# Fitting a nanobody to a mixed surface on an M48 metallopeptidase

A surface that mixes greasy and charged side chains poses a chemical problem. Covering the greasy parts is favorable, but burying a nearby charge strips away its water, a cost that a polar partner must repay. This site on an M48 family metallopeptidase from Leptothrix ochracea was such a surface, with leucines lying among aspartates and arginines.

Target sequence: MPQIRLGEHTLSYQLHRVQRRSIGLVIRKEGLAVRAPAWVALSDIEAALRQKADWILQRLAEQEHRNQAPHPAPITWQHGTVLPYLGDSLQLDVTGKGPRPELIDVLPETSQASPSLHLRLKAQDADHLRAAVHRWWKQAALRLFAERIALYAPRLALHALPQLHLTSARTRWGSASKRGALQTVRLNWRLLHLPIHLIDYVVVHELAHLHEMNHSPAFWRHVEAVLPDTSRRRAELKRHTVPEWGA

Starting nanobody: EVQLVESGGGLVQPGGSLRLSCAASGFLLENTREIGWVRRAPGKGEELVARLHLLLGLTSYADSVKGRFTISADISKNTAYLQMNSLRVEDTAVYYCAKSGGYGSGGTSYLGYWGQGTLVTVSS

Structure prediction before any mutation:
């Protein structure tokens, strides 16, 4: 791989000789890539890189920062495990005796103590615990999403409520579709890990798609009319990760 | 400015009832995670007697008031309530309405915003 010195830095870059009329610079996850015509001299490529040095170094630093982003941690399925839940903490409590999981708010001794939500349930082992928690979680998500849709749909001037489905997609939080009169919103059950103001942003986003299927200015006007701080919520949502539930 | 204003305190005989109100201004209860009632008896520390998780609708109570006190909220009036029944002499205290921060405010003090309090005196 060729190298170049830009200011105080020495960089390696990938060079691709391709059918182009000009030199192209691309910052990728693995670093700087240069696409140049086969007849362009290396010295001309180096001059172009030096002319863009500040831009290159800035983009590489930004990419390195993104590469350091934390990866989702797997859940350890056991008594006492703490899950993010609606922006709070939910503690698993495998001392339950009844057939259904019970959500309990354990009152702290002082007003300064952190809240302690417990999900009390029976489970024989880690796999049974995961399955029981997952089933409860999906039902809790359906109830919450239906409530938030009912809250926001009228504010978006939607005269009928869409059908609601859960999704397990790993690459998106939700989607919306229209098929004739049938309107459907799909929401990821993992959203239940997030604070309600981020869940509400996703709900409003997908409901707004029932008016505008693309991300036009009209679409964003629908969202912003209901949630004036949409930019802030959107940026915050991009920084969130959720734990891995496993198989 | 964030304000919580308690009212409804006063003198009542044992076995009687009172309803405390907490009018919120400078914020919306619908954007609040939790609201609670804390009491401070003379010469004693604070006791969190009731909590309402506004989104989940979950209520919890100290053992000392279970079955006698009920916390509720009216989002349309931006007001929380504490219904206190079967009052006892040991319920005598200043009662404070307290709230958590909003969603997205981070992990600061749990019930970090308090009102001025309202005095409840239970005596014959």

All structures and changes in binding were predicted by computation, and none was confirmed by measurement. Residues were numbered sequentially along each chain, without an antibody scheme.

At the start, the binder's CDR2 leucines L55, L56 and L58 lay against target residues including L86, L103 and L117. Binder R33 and R51 formed salt bridges with target D88 and D105, respectively, while Y103 in CDR3 rested on a target helix.

## 1. R51→Y/L56→W/Y103→V

These mutations rendered the binder far less sticky in the prediction. Binder R51 had paired with target D105 and hydrogen-bonded to the V106 backbone, L56 had nestled against target Y85, L86 and L117, and Y103 had covered target I196 and H197. No reliable pose emerged, so lost charge could not be separated from altered packing.

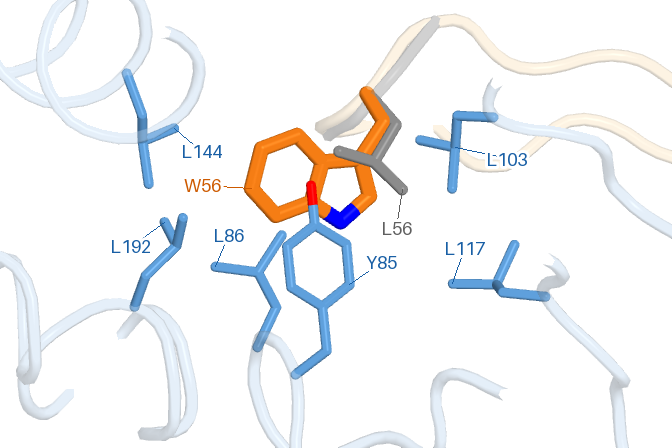
L56→W laid onto the earlier pose near target Y85, L86 and L117, with the old side chain gray, the new one orange and target residues blue. Here and below, any dashes link polar atoms that lie close in one sampled model; the text counts only contacts that most of the models share.

## 2. R51→L/L58→A/Y103→F

This variant was predicted to be a much weaker binder than the starting design. Leucine could not replace R51's salt bridge, and alanine shortened a side chain that had leaned on target strand residues L103 and D105. Phenylalanine kept the ring of binder Y103, but the complex was too uncertain to show its contacts.

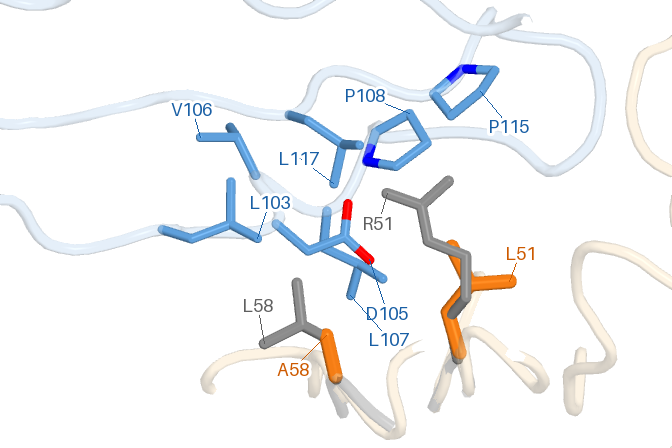
R51→L and L58→A laid onto the earlier pose near target L103, D105 and P108.

## 3. R51→Y/L55→F/G104→S

Carrying these mutations, the binder was severely impaired in predicted binding and could not be placed reliably. Besides losing R51's charge, it gained a ring where L55 had fitted against target L86 and I196, possibly crowding them. Binder G104 had only grazed target H197 and E236.

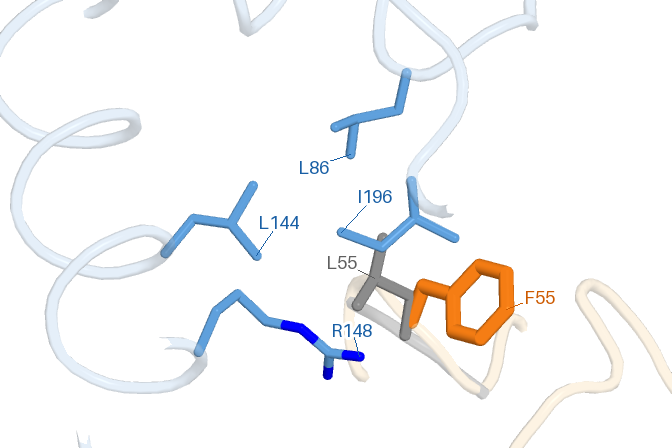
L55→F laid onto the earlier pose near target L86, L144, R148 and I196.

## 4. R51→L/L55→G/G104→S

Introduced into the starting design, these mutations produced a large loss in computed binding, again without a trustworthy pose. Glycine removed the greasy side chain of binder L55 altogether. Since variants that enlarged or shrank that position fared alike, their shared loss of R51 was a plausible cause, although both also carried G104→S.

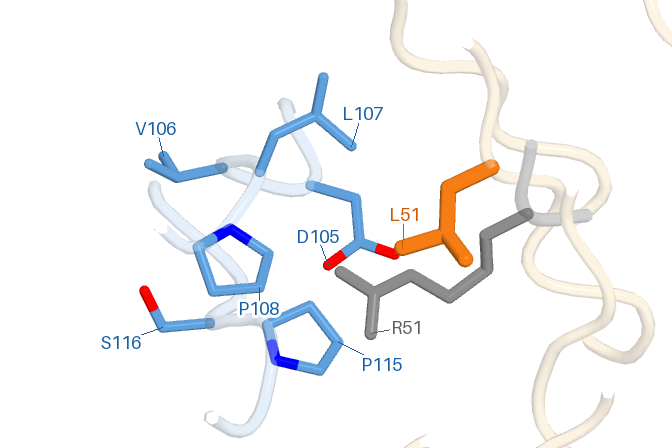
R51→L beside target D105, V106, L107 and P108.

## 5. E30→S/G107→D/S109→Y

With these mutations, predicted affinity fell. Binder E30 in CDR1 and G107 in CDR3 had made no lasting contact, and S109 had merely brushed target Q112. The variant's placement was uncertain, and the old contacts did not explain the loss.

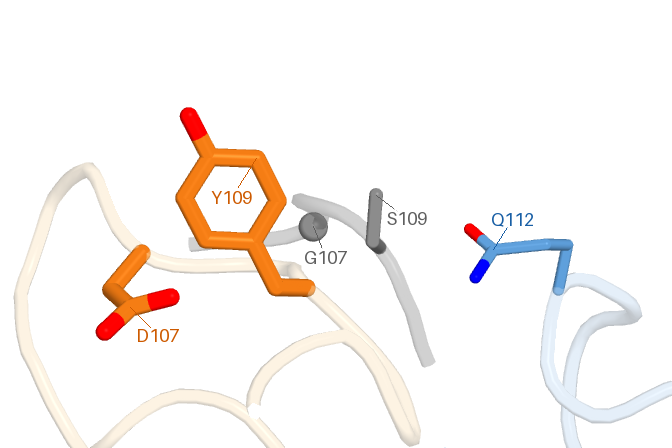
S109→Y and G107→D laid onto the earlier pose, with target Q112.

## 6. Y103→R/S109→R/L111→I

The computed verdict on this trio was essentially unchanged binding. The pose shifted: binder position 103 left target I196 and H197, position 111 lost its backbone hydrogen bond to target S111, and R109 only skimmed target S114. Possibly in compensation, binder E30 and N31 hydrogen-bonded to target R148, and E30 paired with target R155. The starting design remained the best so far.

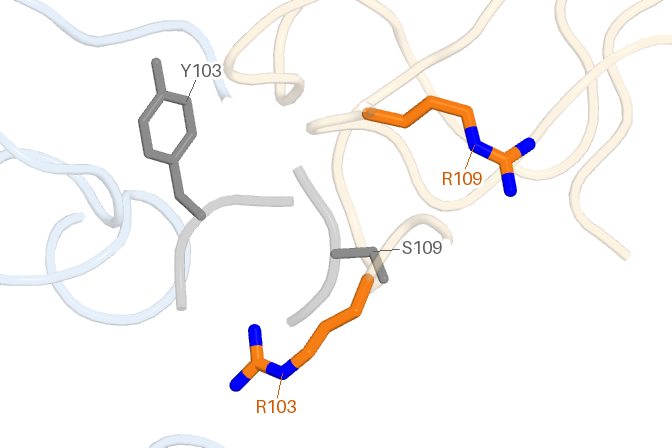
Y103→R and S109→R, with the old binder laid onto the new pose.

## 7. R51→Y/L56→H/Y103→S

These mutations left the modelled binder far less sticky, with no dependable pose. Histidine brought polarity to L56's greasy seat, and serine removed Y103's ring. Every variant lacking binder R51 had now suffered heavily, suggesting that its bridge to target D105 mattered, though it was never mutated alone.

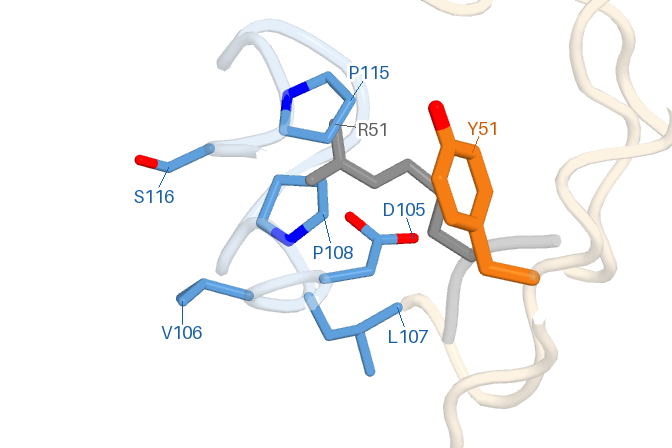
R51→Y beside target D105, V106 and P108.

## 8. E34→Y/G107→P/Y110→E

This variant was predicted to be a far stronger binder than the starting design. Binder E34 in CDR1 had sat near target D88, one negative charge against another. In a shifted pose, neutral Y34 lay against target D105 and hydrogen-bonded to it and to S116.

Neither binder P107 nor E110 held a steady contact, and Y110's packing against target A113 and P115 was gone. Trading repulsion for hydrogen bonds was the likeliest explanation, though proline may also have stiffened CDR3. All three mutations were carried forward.

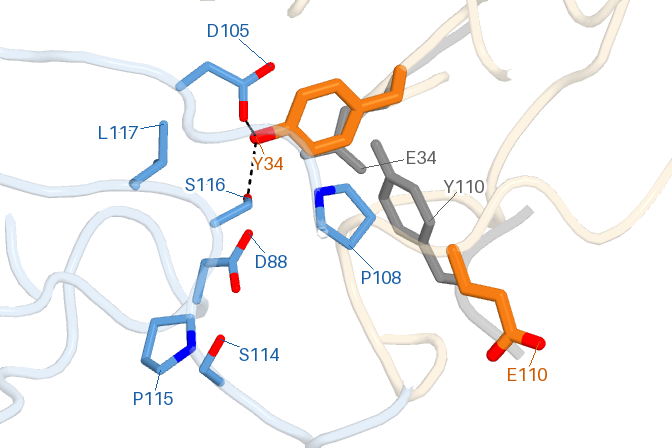
E34→Y and Y110→E, with target D88, D105, P115 and S116.

## 9. T32→V/G104→Y/S105→D

Carrying these mutations, the binder improved on variant 8 in predicted binding. Where glycine had made no steady contact, binder Y104 lay against target H197 and R232 and hydrogen-bonded to D229 and R233. A broad ring with a polar tip seemed well suited to this charged, mostly helical patch.

Binder V32 and D105 found no lasting partners, making Y104 the probable contributor. Elsewhere, binder Y103 gained contact with target P195, while L56 left target L117. This became the best design so far.

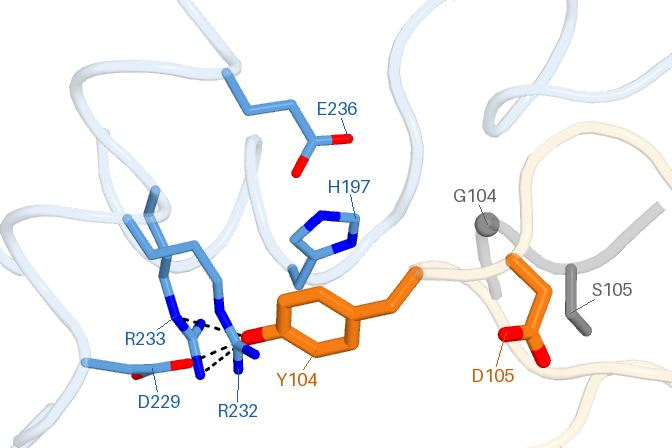
G104→Y and S105→D, with target H197, D229, R232 and R233.

## 10. Y104→Q/S109→Q/L111→Q

Introduced into variant 9, these glutamines produced a large predicted loss in binding. Binder Q104 only brushed target H197 and R232, suggesting that polarity alone could not replace tyrosine. Positions 109 and 111 gave up contacts that were already faint. The pose also moved, and binder R33 and L55 lost their holds on target L86.

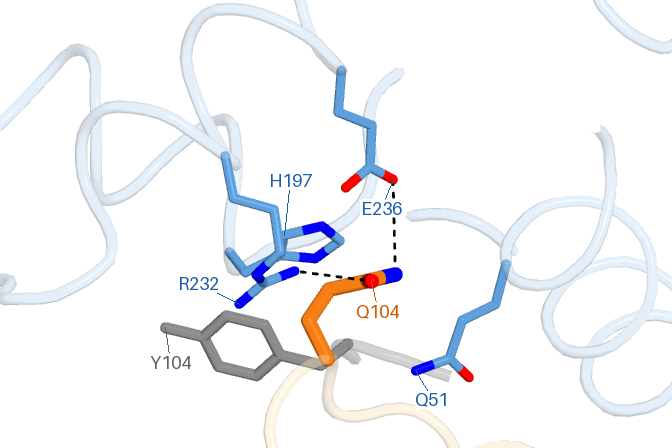
Y104→Q near target H197, R232 and E236, with the old binder laid onto the new pose.

## 11. P107→D/T108→G/E110→P

With these mutations, computed affinity fell below that of variant 9. There, binder P107 had settled against target D88, which T108 touched lightly. Neither replacement kept contact, perhaps because aspartate brought a like charge and glycine loosened the loop. Binder P110 retained contact with target Q112 and added A113, but R33 lost its hydrogen bond to the target L86 backbone.

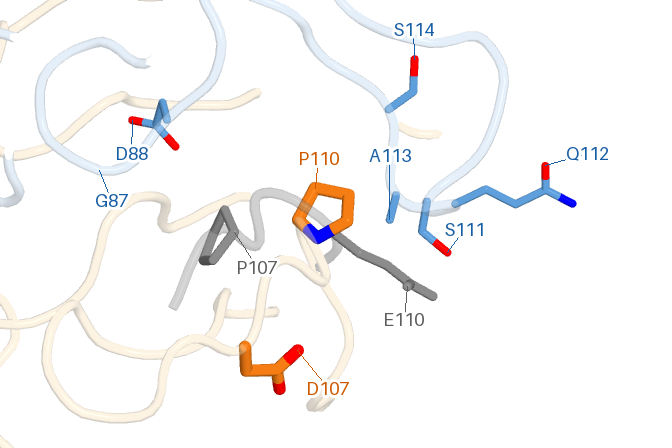
E110→P and P107→D, with target D88, Q112 and A113.

## 12. Y104→G/P107→D/S109→Y

The predicted verdict on this set was reduced binding relative to variant 9. Glycine erased Y104's contacts with the helical patch. In a shifted pose, binder D107 formed a salt bridge with target R66 and Y109 rested on target R59, but these new partners apparently did not make up the difference.

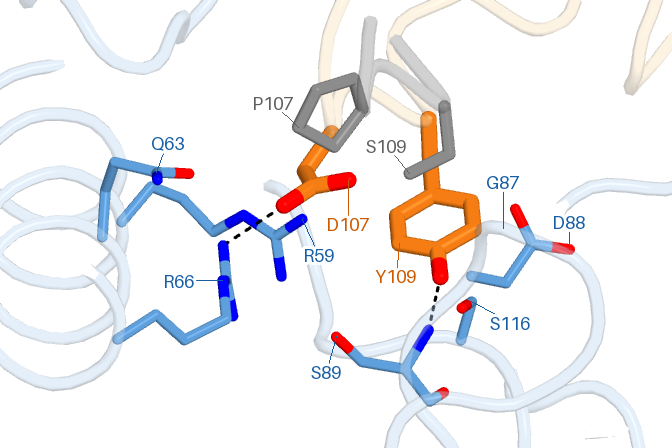
S109→Y and P107→D near target R59, R66 and D88, with the old binder laid onto the new pose.

## 13. L56→D/Y103→E/Y104→K

These mutations made the modelled binder much less sticky than the best design so far. Binder D56 exchanged packing against target L86 for a hydrogen bond to Y85, while E103 and K104 kept none of the tyrosines' contacts. Charged side chains were probably too costly to bury here. The binder moved, bringing its E30 to target R155 but breaking Y34's hydrogen bond to target D105.

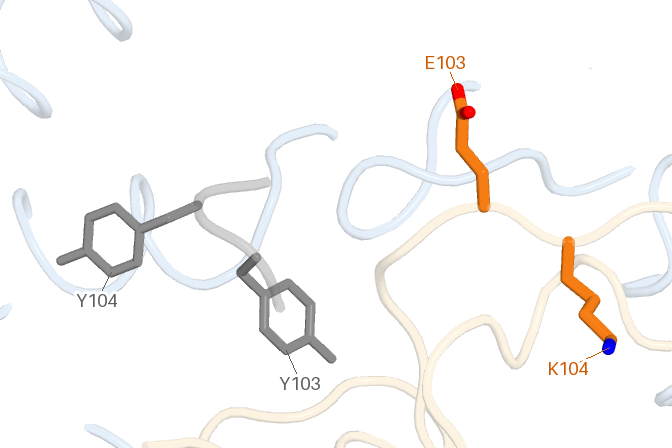
Y104→K and Y103→E, with the old binder laid onto the new pose.

## 14. Y104→F/S109→A/L111→H

This variant was predicted to bind far more weakly than variant 9. Phenylalanine lacks only tyrosine's hydroxyl, yet binder F104 held no steady contact, and neither did A109 or H111. The hydroxyl may have anchored the ring, although the other mutations could also have shifted the pose.

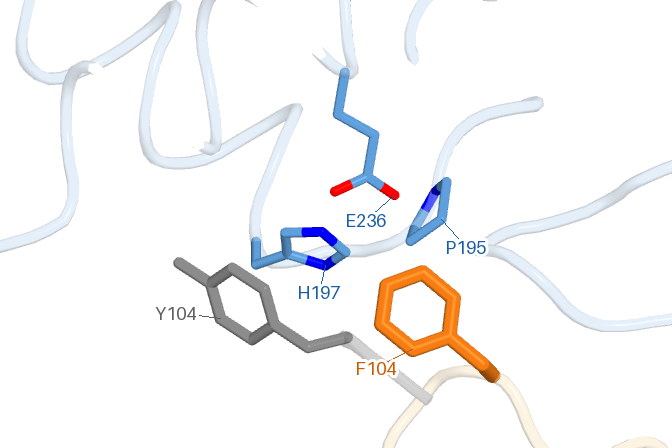
Y104→F near target P195, H197 and E236, with the old binder laid onto the new pose.

## 15. R33→Y/H53→D/L58→F

Carrying these mutations, the binder was greatly impaired in computed binding relative to variant 9. Binder R33 had gripped a target loop through the D88 side chain and the L86 and G87 backbone, while H53 and L58 had rested on target L117 and L103. Removing a positive charge and adding a negative one probably suited this acidic region poorly, but no credible pose was available to check.

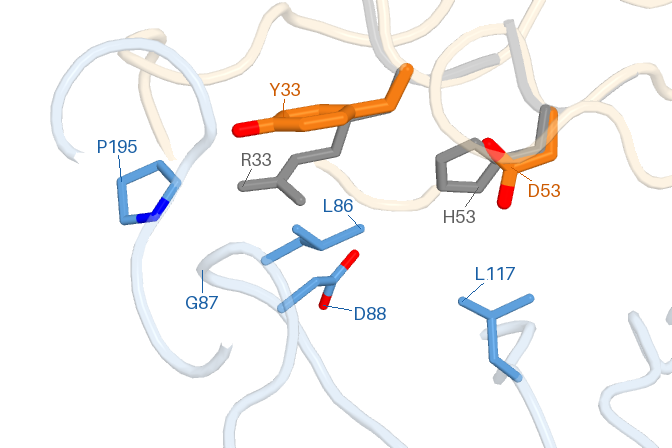
R33→Y and H53→D laid onto the earlier pose near target L86, G87, D88 and L117.

## What this target wants from a binder

The best design overall was variant 9, which carried T32→V/E34→Y/G104→Y/S105→D/G107→P/Y110→E. It was predicted to bind far better than the start, with a confidently modelled interface.

Final sequence: EVQLVESGGGLVQPGGSLRLSCAASGFLLENVRYIGWVRRAPGKGEELVARLHLLLGLTSYADSVKGRFTISADISKNTAYLQMNSLRVEDTAVYYCAKSGGYYDGPTSELGYWGQGTLVTVSS

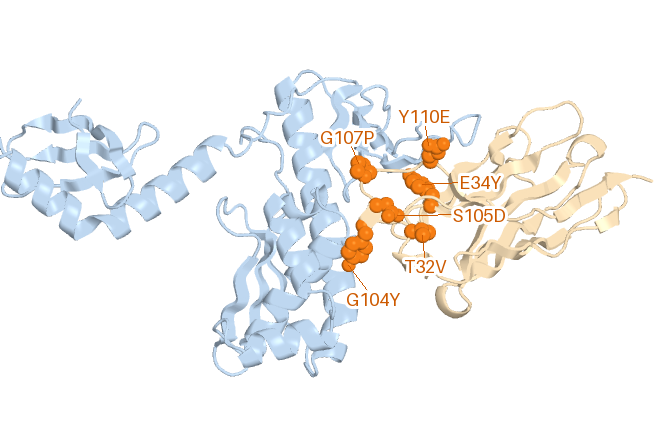
The final complex, with the target pale blue, the binder pale orange and side chains that differ from the start as orange spheres.

The predictions favored arginines at binder positions 33 and 51, facing target D88 and D105, with neutral hydrogen-bonding partners for the latter at binder Y34 and S60. They favored keeping leucines at 55, 56 and 58 over the greasy patch, while framework E46 and L48 held the target loop from L107 to S111. In CDR3, they favored a ring at 103 against target P195 and I196, tyrosine at 104 for both packing and hydrogen bonding, and proline at 107.

Because mutations came in groups, these preferences remained inferences. On that footing, the predictions argued against removing either arginine, placing acids beside target D88, putting charges on the hydrophobic contacts, or replacing Y104, even with phenylalanine.